The target was a thioredoxin-dependent peroxiredoxin from Verrucomicrobiota, possibly a single domain of it. Enzymes of this family reduce peroxides using a reactive cysteine.

Target sequence: MGAKAPMVEGKNQDGKPWSLSKSLKSHTVLLYFYPKDDTPGCTKEACGLRDRIGELKKDGVEVVGVSRDNESSHKSFIAKFNLNFPLIADVDGKITEAYGAQMTGKDLSRRVSFLIRKDGTIAHVTDNPKADVHLDEMKQAVGNLKAR

The binder began as this 78-residue minibinder: SVEVVDNVSKNELFDYLEVMAGEFEKAMEKHGGRLPPRQARRFRRYLKRLYKRMEKEPPSEDVFEALRQLRRMLRRLQ

The predicted pose of the binder on its target:
């Protein structure tokens, strides 16, 4: 909760480079990991964040999702549910590994979310299987940053 | 805090269960709904019961066995 976030890079759903350090120059980052595109809980979480994106942007928060699905899967998932934030294709699992979000014995990410301050420190971690808990805890954590 | 059971957290078990649910739905889509209806119905019922059980109780050997059975059922549908 005060540890430095690993500085990671990858490619979004369009094959374009993404960098956590560049995002942090301008925004607090909500970096969330999830197991697999187009599954019930992952869809609920993504749609919940989509519906809250205006509020999050107003509070200076950028949302970035990470799973081990490839770019094509992410692109389809975004198109199917009209998602409005980037998804990073962590196919080789290096970003997932760096955040300790690797599912034991599977090539899948666990459902874990990190709220990362612009200075690179982790403000909050949510590790829970329910999408609602991630949405609620991150709203509260963003609110706590504002109250400071 | 997360409770760790048998080197696999409860949260990981729920995450994995969700992945199997998604793989089942993809199998249904791939086969145009032509999967054996009795087996498909059995999978859905078993999945639903396991979700409910895992929400109410800590993981047990019965839960691990149920997950293994669910995976076996899924392989037969793929």
């Amino acid at each position: 909760m005060g540890a430095k976030a690993p500085m990671v890079e990858g490619k979004n759903q369009d094959g374009k480079p993404w960098s956590l350090s560049k995002s942090l120059k301008s925004h607090t980052v909500l970096l969330y990991f999830y197991p697999k595109d187009d599954t019930p809980g992952c869809t609920k979480e993504a749609c919940g964040l989509r519906d809250r994106i205006g509020e999050l942007k107003k509070d200076g928060v950028e949302v970035v999702g990470v799973s081990r699905d490839n770019e094509s899967s992410h692109k389809s998932f975004i198109a199917k549910f009209n998602l409005n934030f980037p998804l990073i294709a962590d196919v080789d699992g290096k970003i997932t590994e760096a955040y300790g979000a690797q599912m034991t014995g599977k090539d899948l990410s666990r459902r874990v979310s990190f709220l990362i301050r612009k200075d690179g420190t982790i403000a909050h971690v949510t590790d829970n299987p329910k999408a609602d808990v991630h949405l609620d805890e991150m709203k509260q954590a963003v609110g706590n940053l504002k109250a400071r | 805090s997360v409770e760790v059971v048998d080197n696999v957290s409860k949260n990981e078990l729920f995450d994995y269960l969700e992945v199997m649910a998604g793989e089942f739905e993809k199998a249904m889509e791939k086969h145009g709904g032509r999967l054996p209806p009795r087996q498909a119905r059995r999978f859905r019922r078993y999945l639903k019961r396991l979700y409910k059980r895992m929400e109410k109780e800590p993981p047990s050997e019965d839960v691990f066995e149920a997950l293994r059975q669910l995976r076996r059922m899924l392989r037969r549908l793929q």

The site on the target consisted mostly of loops, spanning P35 to C42, Q102 to R111 and D127 to K130, with K80 on a nearby helix. All structures and effects came from computation and interface scoring, with no experiment behind them. Each round made a substitution in the binder and was compared with the running best, initially the starting design, which had no reliable predicted pose.

Round 1 made Y16L in the binder's second helix, where the tyrosine had no assignable contacts. The modelled interface was essentially unchanged. The pose remained uncertain, so little could be learned about ring versus aliphatic side chain.

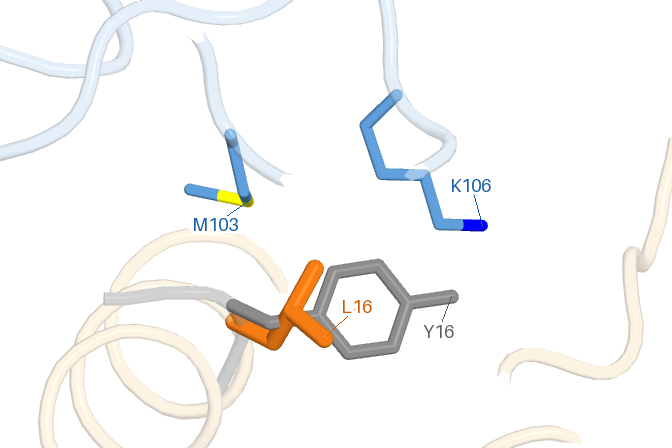
Y16L is shown with target M103 and K106, with the old side chain gray, the new one orange and target residues blue. Dashes in these pictures mark polar contacts in a single prediction; the description keeps to bonds found in a majority of the models.

Round 2 tried V2L in the first helix, where the valine's partners were likewise unknown. The designs were level by the score. The larger leucine made no consistent contact with the target.

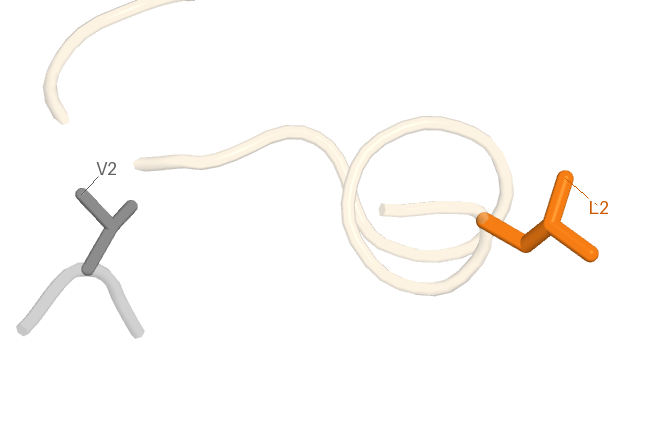
V2L is shown with no target residue close enough to draw.

In round 3, E55Q removed a charge from the third helix, at a glutamate with no established contacts. The modelled interaction stayed about the same, and the binder still lacked a settled position.

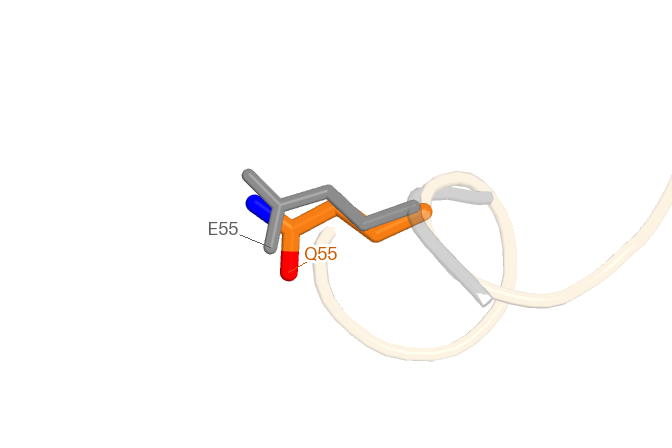
E55Q is shown with no target residue in drawing range.

Round 4 lengthened an acid of unknown contacts in the second helix with D15E. The modelled interface held steady. The glutamate lay against target R110, R111 and P129 and hydrogen-bonded to the R111 backbone, but this brought no advantage and was not kept.

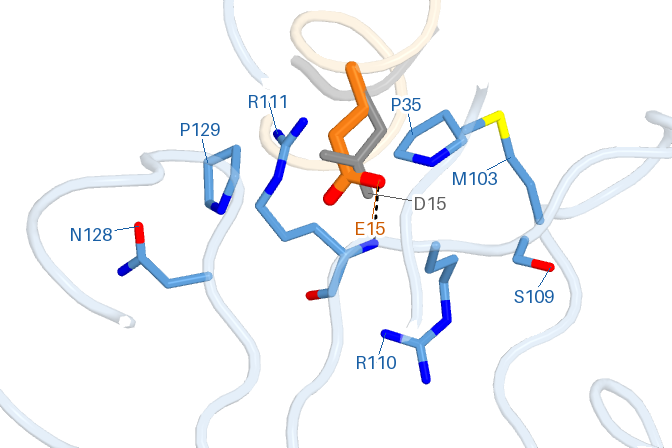
D15E is shown with target residues including R110, R111 and P129.

Round 5 reversed a charge in the same helix with E12K, again without known partners for the old residue. The modelled interaction got weaker. No trustworthy pose emerged to explain why.

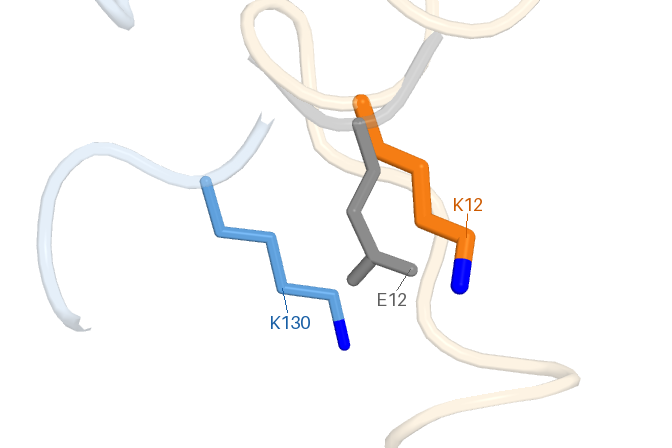
E12K is shown with target K130.

Round 6 replaced that same unplaced glutamate through E12R. The design was inferior by the score, and its pose was also uncertain. Together, the two rounds suggested that positive charge at position 12 suited this lysine- and arginine-rich site poorly.

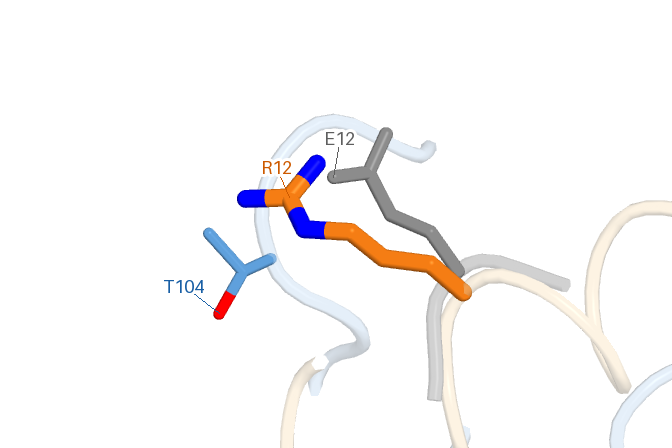
E12R is shown with target T104.

Round 7 applied E18K to another second-helix glutamate whose contacts were undefined. The modelled interface deteriorated. Repulsion from the site's basic residues was plausible, though no dependable pose supported it.

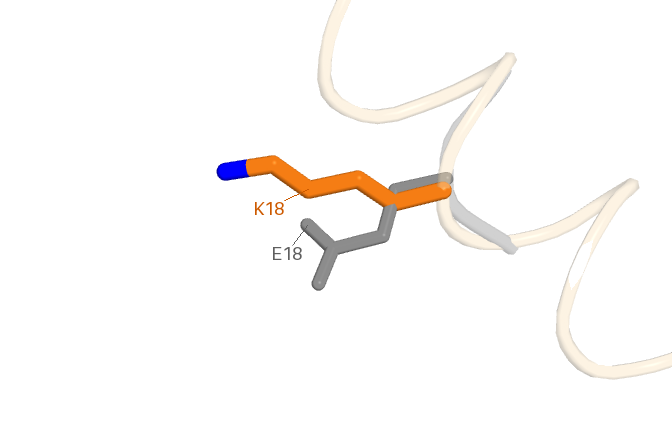
E18K is shown with no target residue near enough to draw.

Round 8 made V8M in the loop between the first two helices, where the valine had no established partners. The modelled interaction got much stronger. The methionine packed against target M103, T104 and K106. Its long, flexible, nonpolar side chain probably reached a surface that valine could not, helping to anchor the binder. This design became the running best.

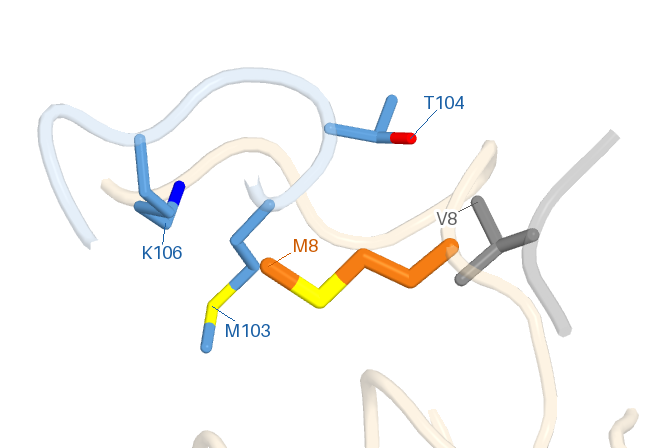
V8M is shown with target M103, T104 and K106.

Round 9 introduced E18D, shortening a glutamate that now hydrogen-bonded to the backbone of target G41. The modelled interface improved greatly. The aspartate hydrogen-bonded to target T39 and the backbones of G41 and C42, and formed a salt bridge with R111. Binder D15 also gained a salt bridge to R111. Backbone NH groups at the start of a helix welcome negative charge, and the shorter acid apparently fitted between the target's helix start and its arginine. The running best now carried V8M+E18D.

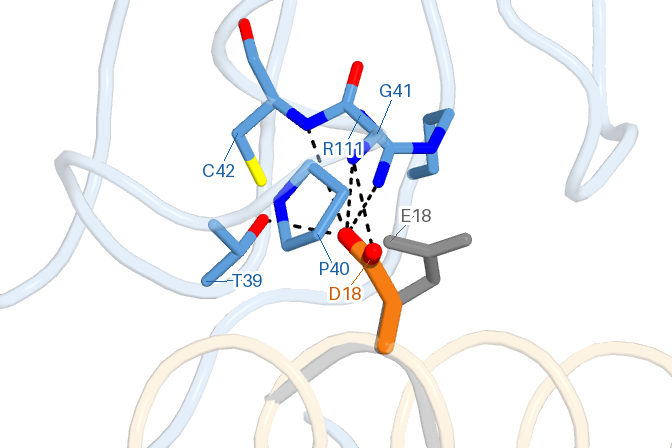
E18D is shown with target T39, P40, G41, C42 and R111.

Round 10 tested E25F farther along the second helix, where the glutamate had no persistent target contact. The result was inferior by the score. The phenylalanine did rest on target P40, so the contacts did not explain the loss.

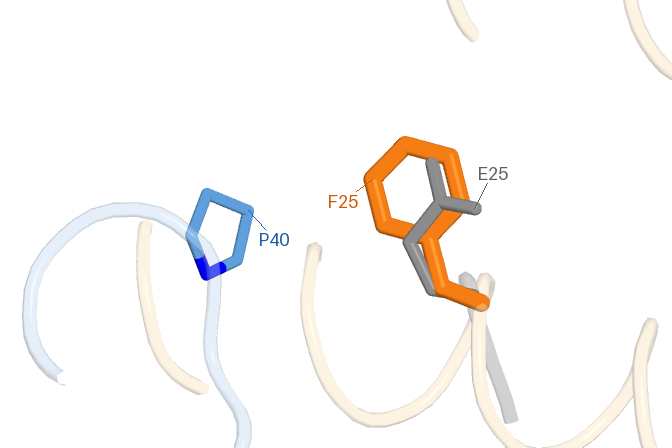
E25F is shown with target P40.

In round 11, S1D replaced the N-terminal serine, which made no lasting contact with the target. The modelled interaction was about as strong as before. The aspartate found no partner either, so its charge presumably mattered little there.

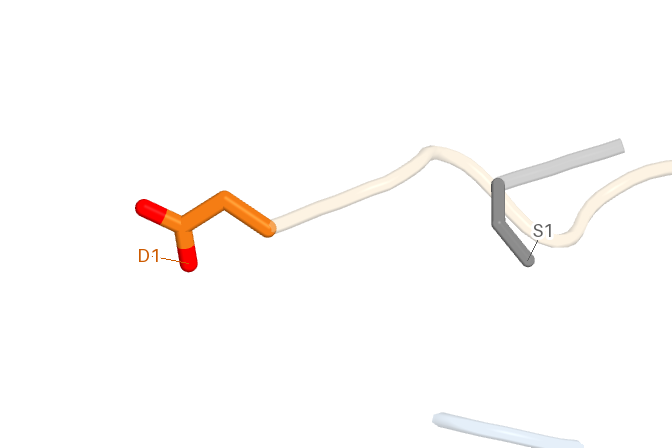
S1D is shown with no target residue within drawing distance.

Round 12 made G22S at a second-helix glycine that only grazed target D38, T39 and P40. The modelled interface deteriorated sharply. The serine hydrogen-bonded to the D38 backbone and packed on T39. However, binder D18 lost its bond to the C42 backbone, and binder D15 and V19 lost their packing on target R111 and P35, respectively. Even a small side chain seemed to push the helix out of place.

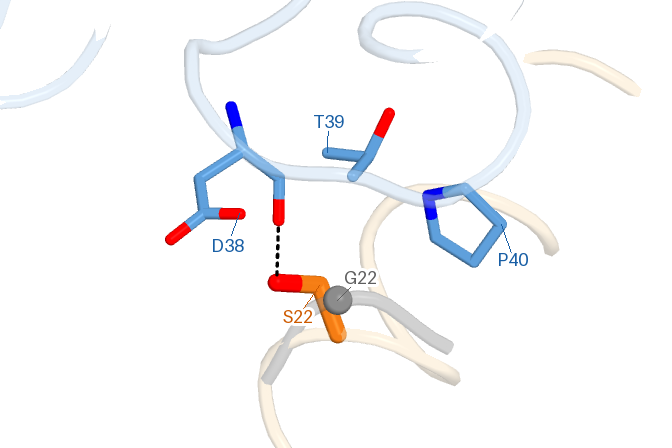
G22S is shown with target D38, T39 and P40.

Round 13 used D18Q to replace the aspartate that engaged target T39, G41, C42 and R111. The modelled interaction became much weaker. The glutamine hydrogen-bonded to R111 and the target's P129 backbone instead, and binder D15 no longer packed on R111. New packing of binder K26 on target D38 did not compensate. A longer, neutral amide could not form the salt bridge and apparently fitted the helix start poorly.

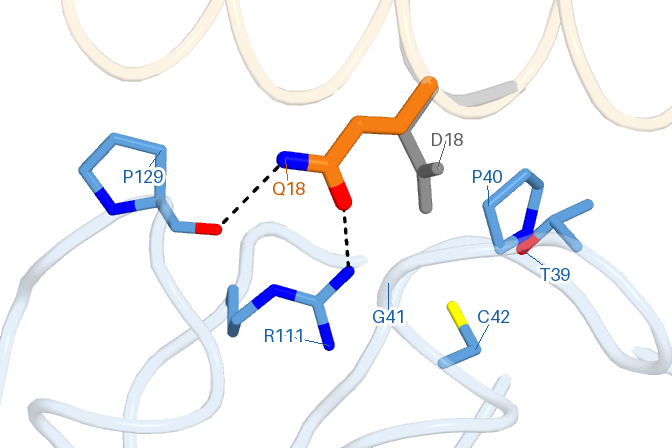
D18Q is shown with target T39, P40, G41, C42, R111 and P129.

Round 14 revisited D15E, now that the aspartate packed on target P35 and R111, hydrogen-bonded to the R111 backbone and paired with its charge. The design tied with the running best by the score. The glutamate kept the backbone bond and packed on target R110, R111 and P129, but lacked the salt bridge and approached the like-charged target D127. Binder N11 lost its bond to the D127 backbone. The new packing may have offset these costs, and D15 stayed.

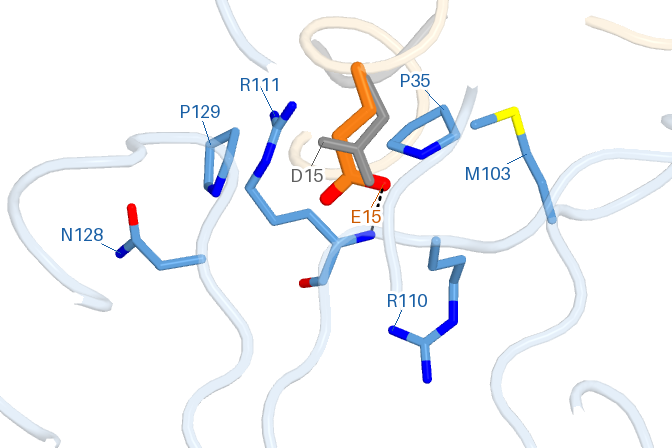
D15E is shown with target residues including P35, R110, R111 and P129.

Round 15 tried D18Y, again replacing the aspartate held by target T39, G41, C42 and R111. This design was far inferior by the score. The tyrosine merely packed on target P129, while binder K26 gained a hydrogen bond to the target's D37 backbone. A bulky, uncharged ring presumably could not occupy the small polar site.

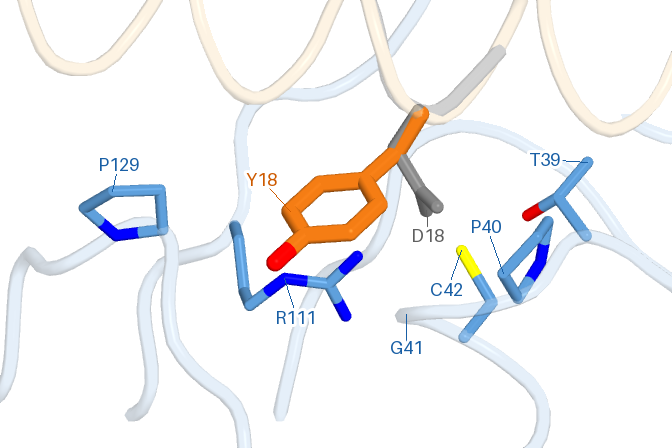
D18Y is shown with target T39, P40, G41, C42, R111 and P129.

Round 16 made A21P at a second-helix alanine resting on target P40. The modelled interface deteriorated severely. The proline had no stable target contact, and the interface rearranged. Among other changes, binder Y51 met P40 and binder E23 paired with target K106, while binder V19 left target P35 and binder N11 lost a bond to target D127. Proline lacks the backbone NH that a helix needs, so it probably distorted this one.

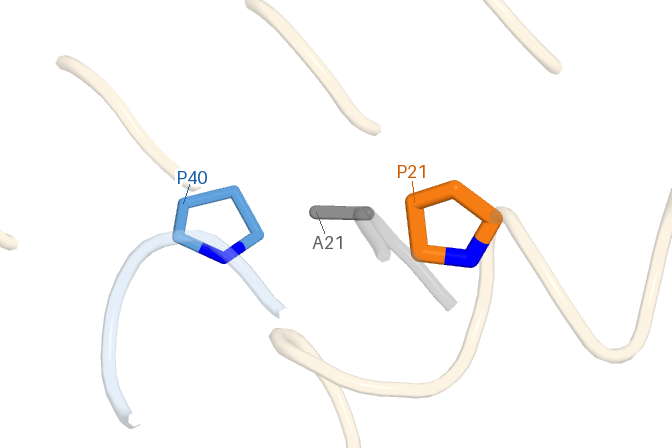
A21P is shown with target P40.

In round 17, N11Y replaced an asparagine that hydrogen-bonded to the side chain and backbone of target D127 and packed on P129. The modelled interaction scarcely changed. The tyrosine spread over target D127, N128 and P129, while binder V19 lost its packing on target P35. Ring packing seemed able to stand in for the hydrogen bonds, but N11 was retained.

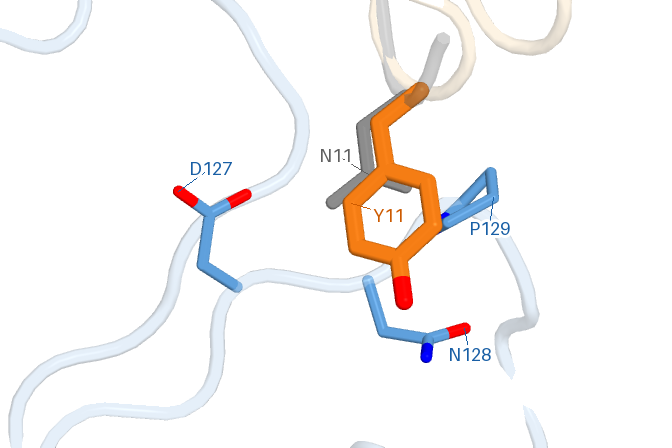
N11Y is shown with target D127, N128 and P129.

Round 18 made N7R in the first helix, where the asparagine only brushed target T104. The modelled interface neither improved nor deteriorated appreciably. The arginine made the same glancing contact, suggesting a peripheral position.

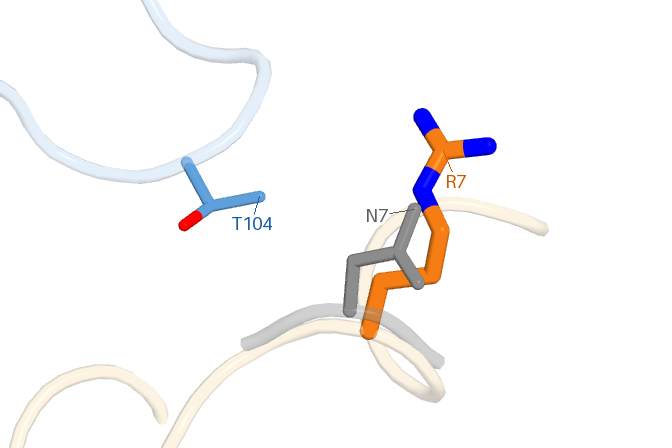
N7R is shown with target T104.

Round 19 tested D15V, removing the aspartate that packed on target P35 and R111 and bound both the backbone and charge of R111. The modelled interaction got weaker. The valine packed on target P35, M103 and P129, but the R111 interactions vanished, as did binder N11's bonds to target D127. Since glutamate had been tolerated without a salt bridge, the negative charge or the backbone hydrogen bond was probably what valine lacked.

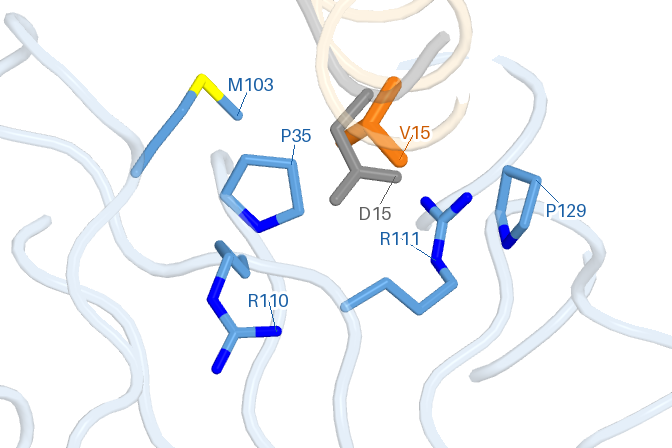
D15V is shown with target P35, M103, R110, R111 and P129.

The best design overall was V8M+E18D, which was far superior to the start by the score and had a confidently predicted interface.

Final sequence: SVEVVDNMSKNELFDYLDVMAGEFEKAMEKHGGRLPPRQARRFRRYLKRLYKRMEKEPPSEDVFEALRQLRRMLRRLQ

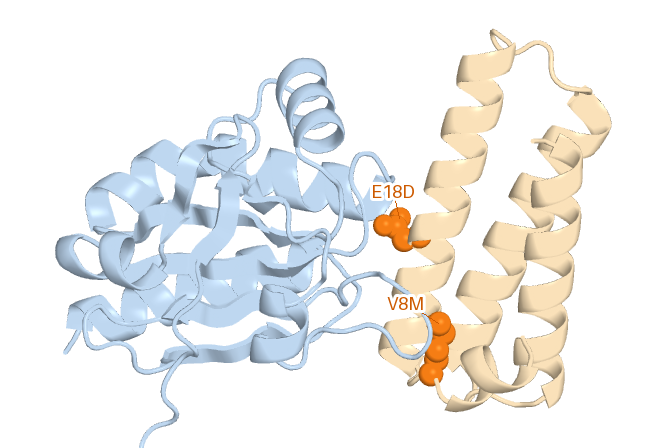
The final complex is shown with the target pale blue, the binder pale orange and the side chains that differ from the start as orange spheres.

For this target, the predictions favored a helix laid across the site and anchored in two ways. Binder position 8 benefited from a long nonpolar side chain against target M103 and K106. Position 18 needed a short acid to engage target T39, G41, C42 and R111, and aspartate outperformed glutamate, glutamine and tyrosine there. Position 15 accepted either acid, each bonding to the R111 backbone, while position 11 accepted an amide or a ring beside target D127 and P129.

Binder E12 bonded to target T104 and packed on M103 and R110, whose charge might explain why basic replacements fared poorly. Binder Y16 contacted target M103 and K106, but was varied only before the pose had settled. Among untested binder positions, V4, F14 and V19 added nonpolar packing, and E29 paired with target K80.

The predictions also favored glycine at position 22 and a helix-friendly alanine at 21, close against target D38 to P40. They argued against serine at 22, proline at 21, phenylalanine at 25, valine at 15 and positive charge at 12 or 18.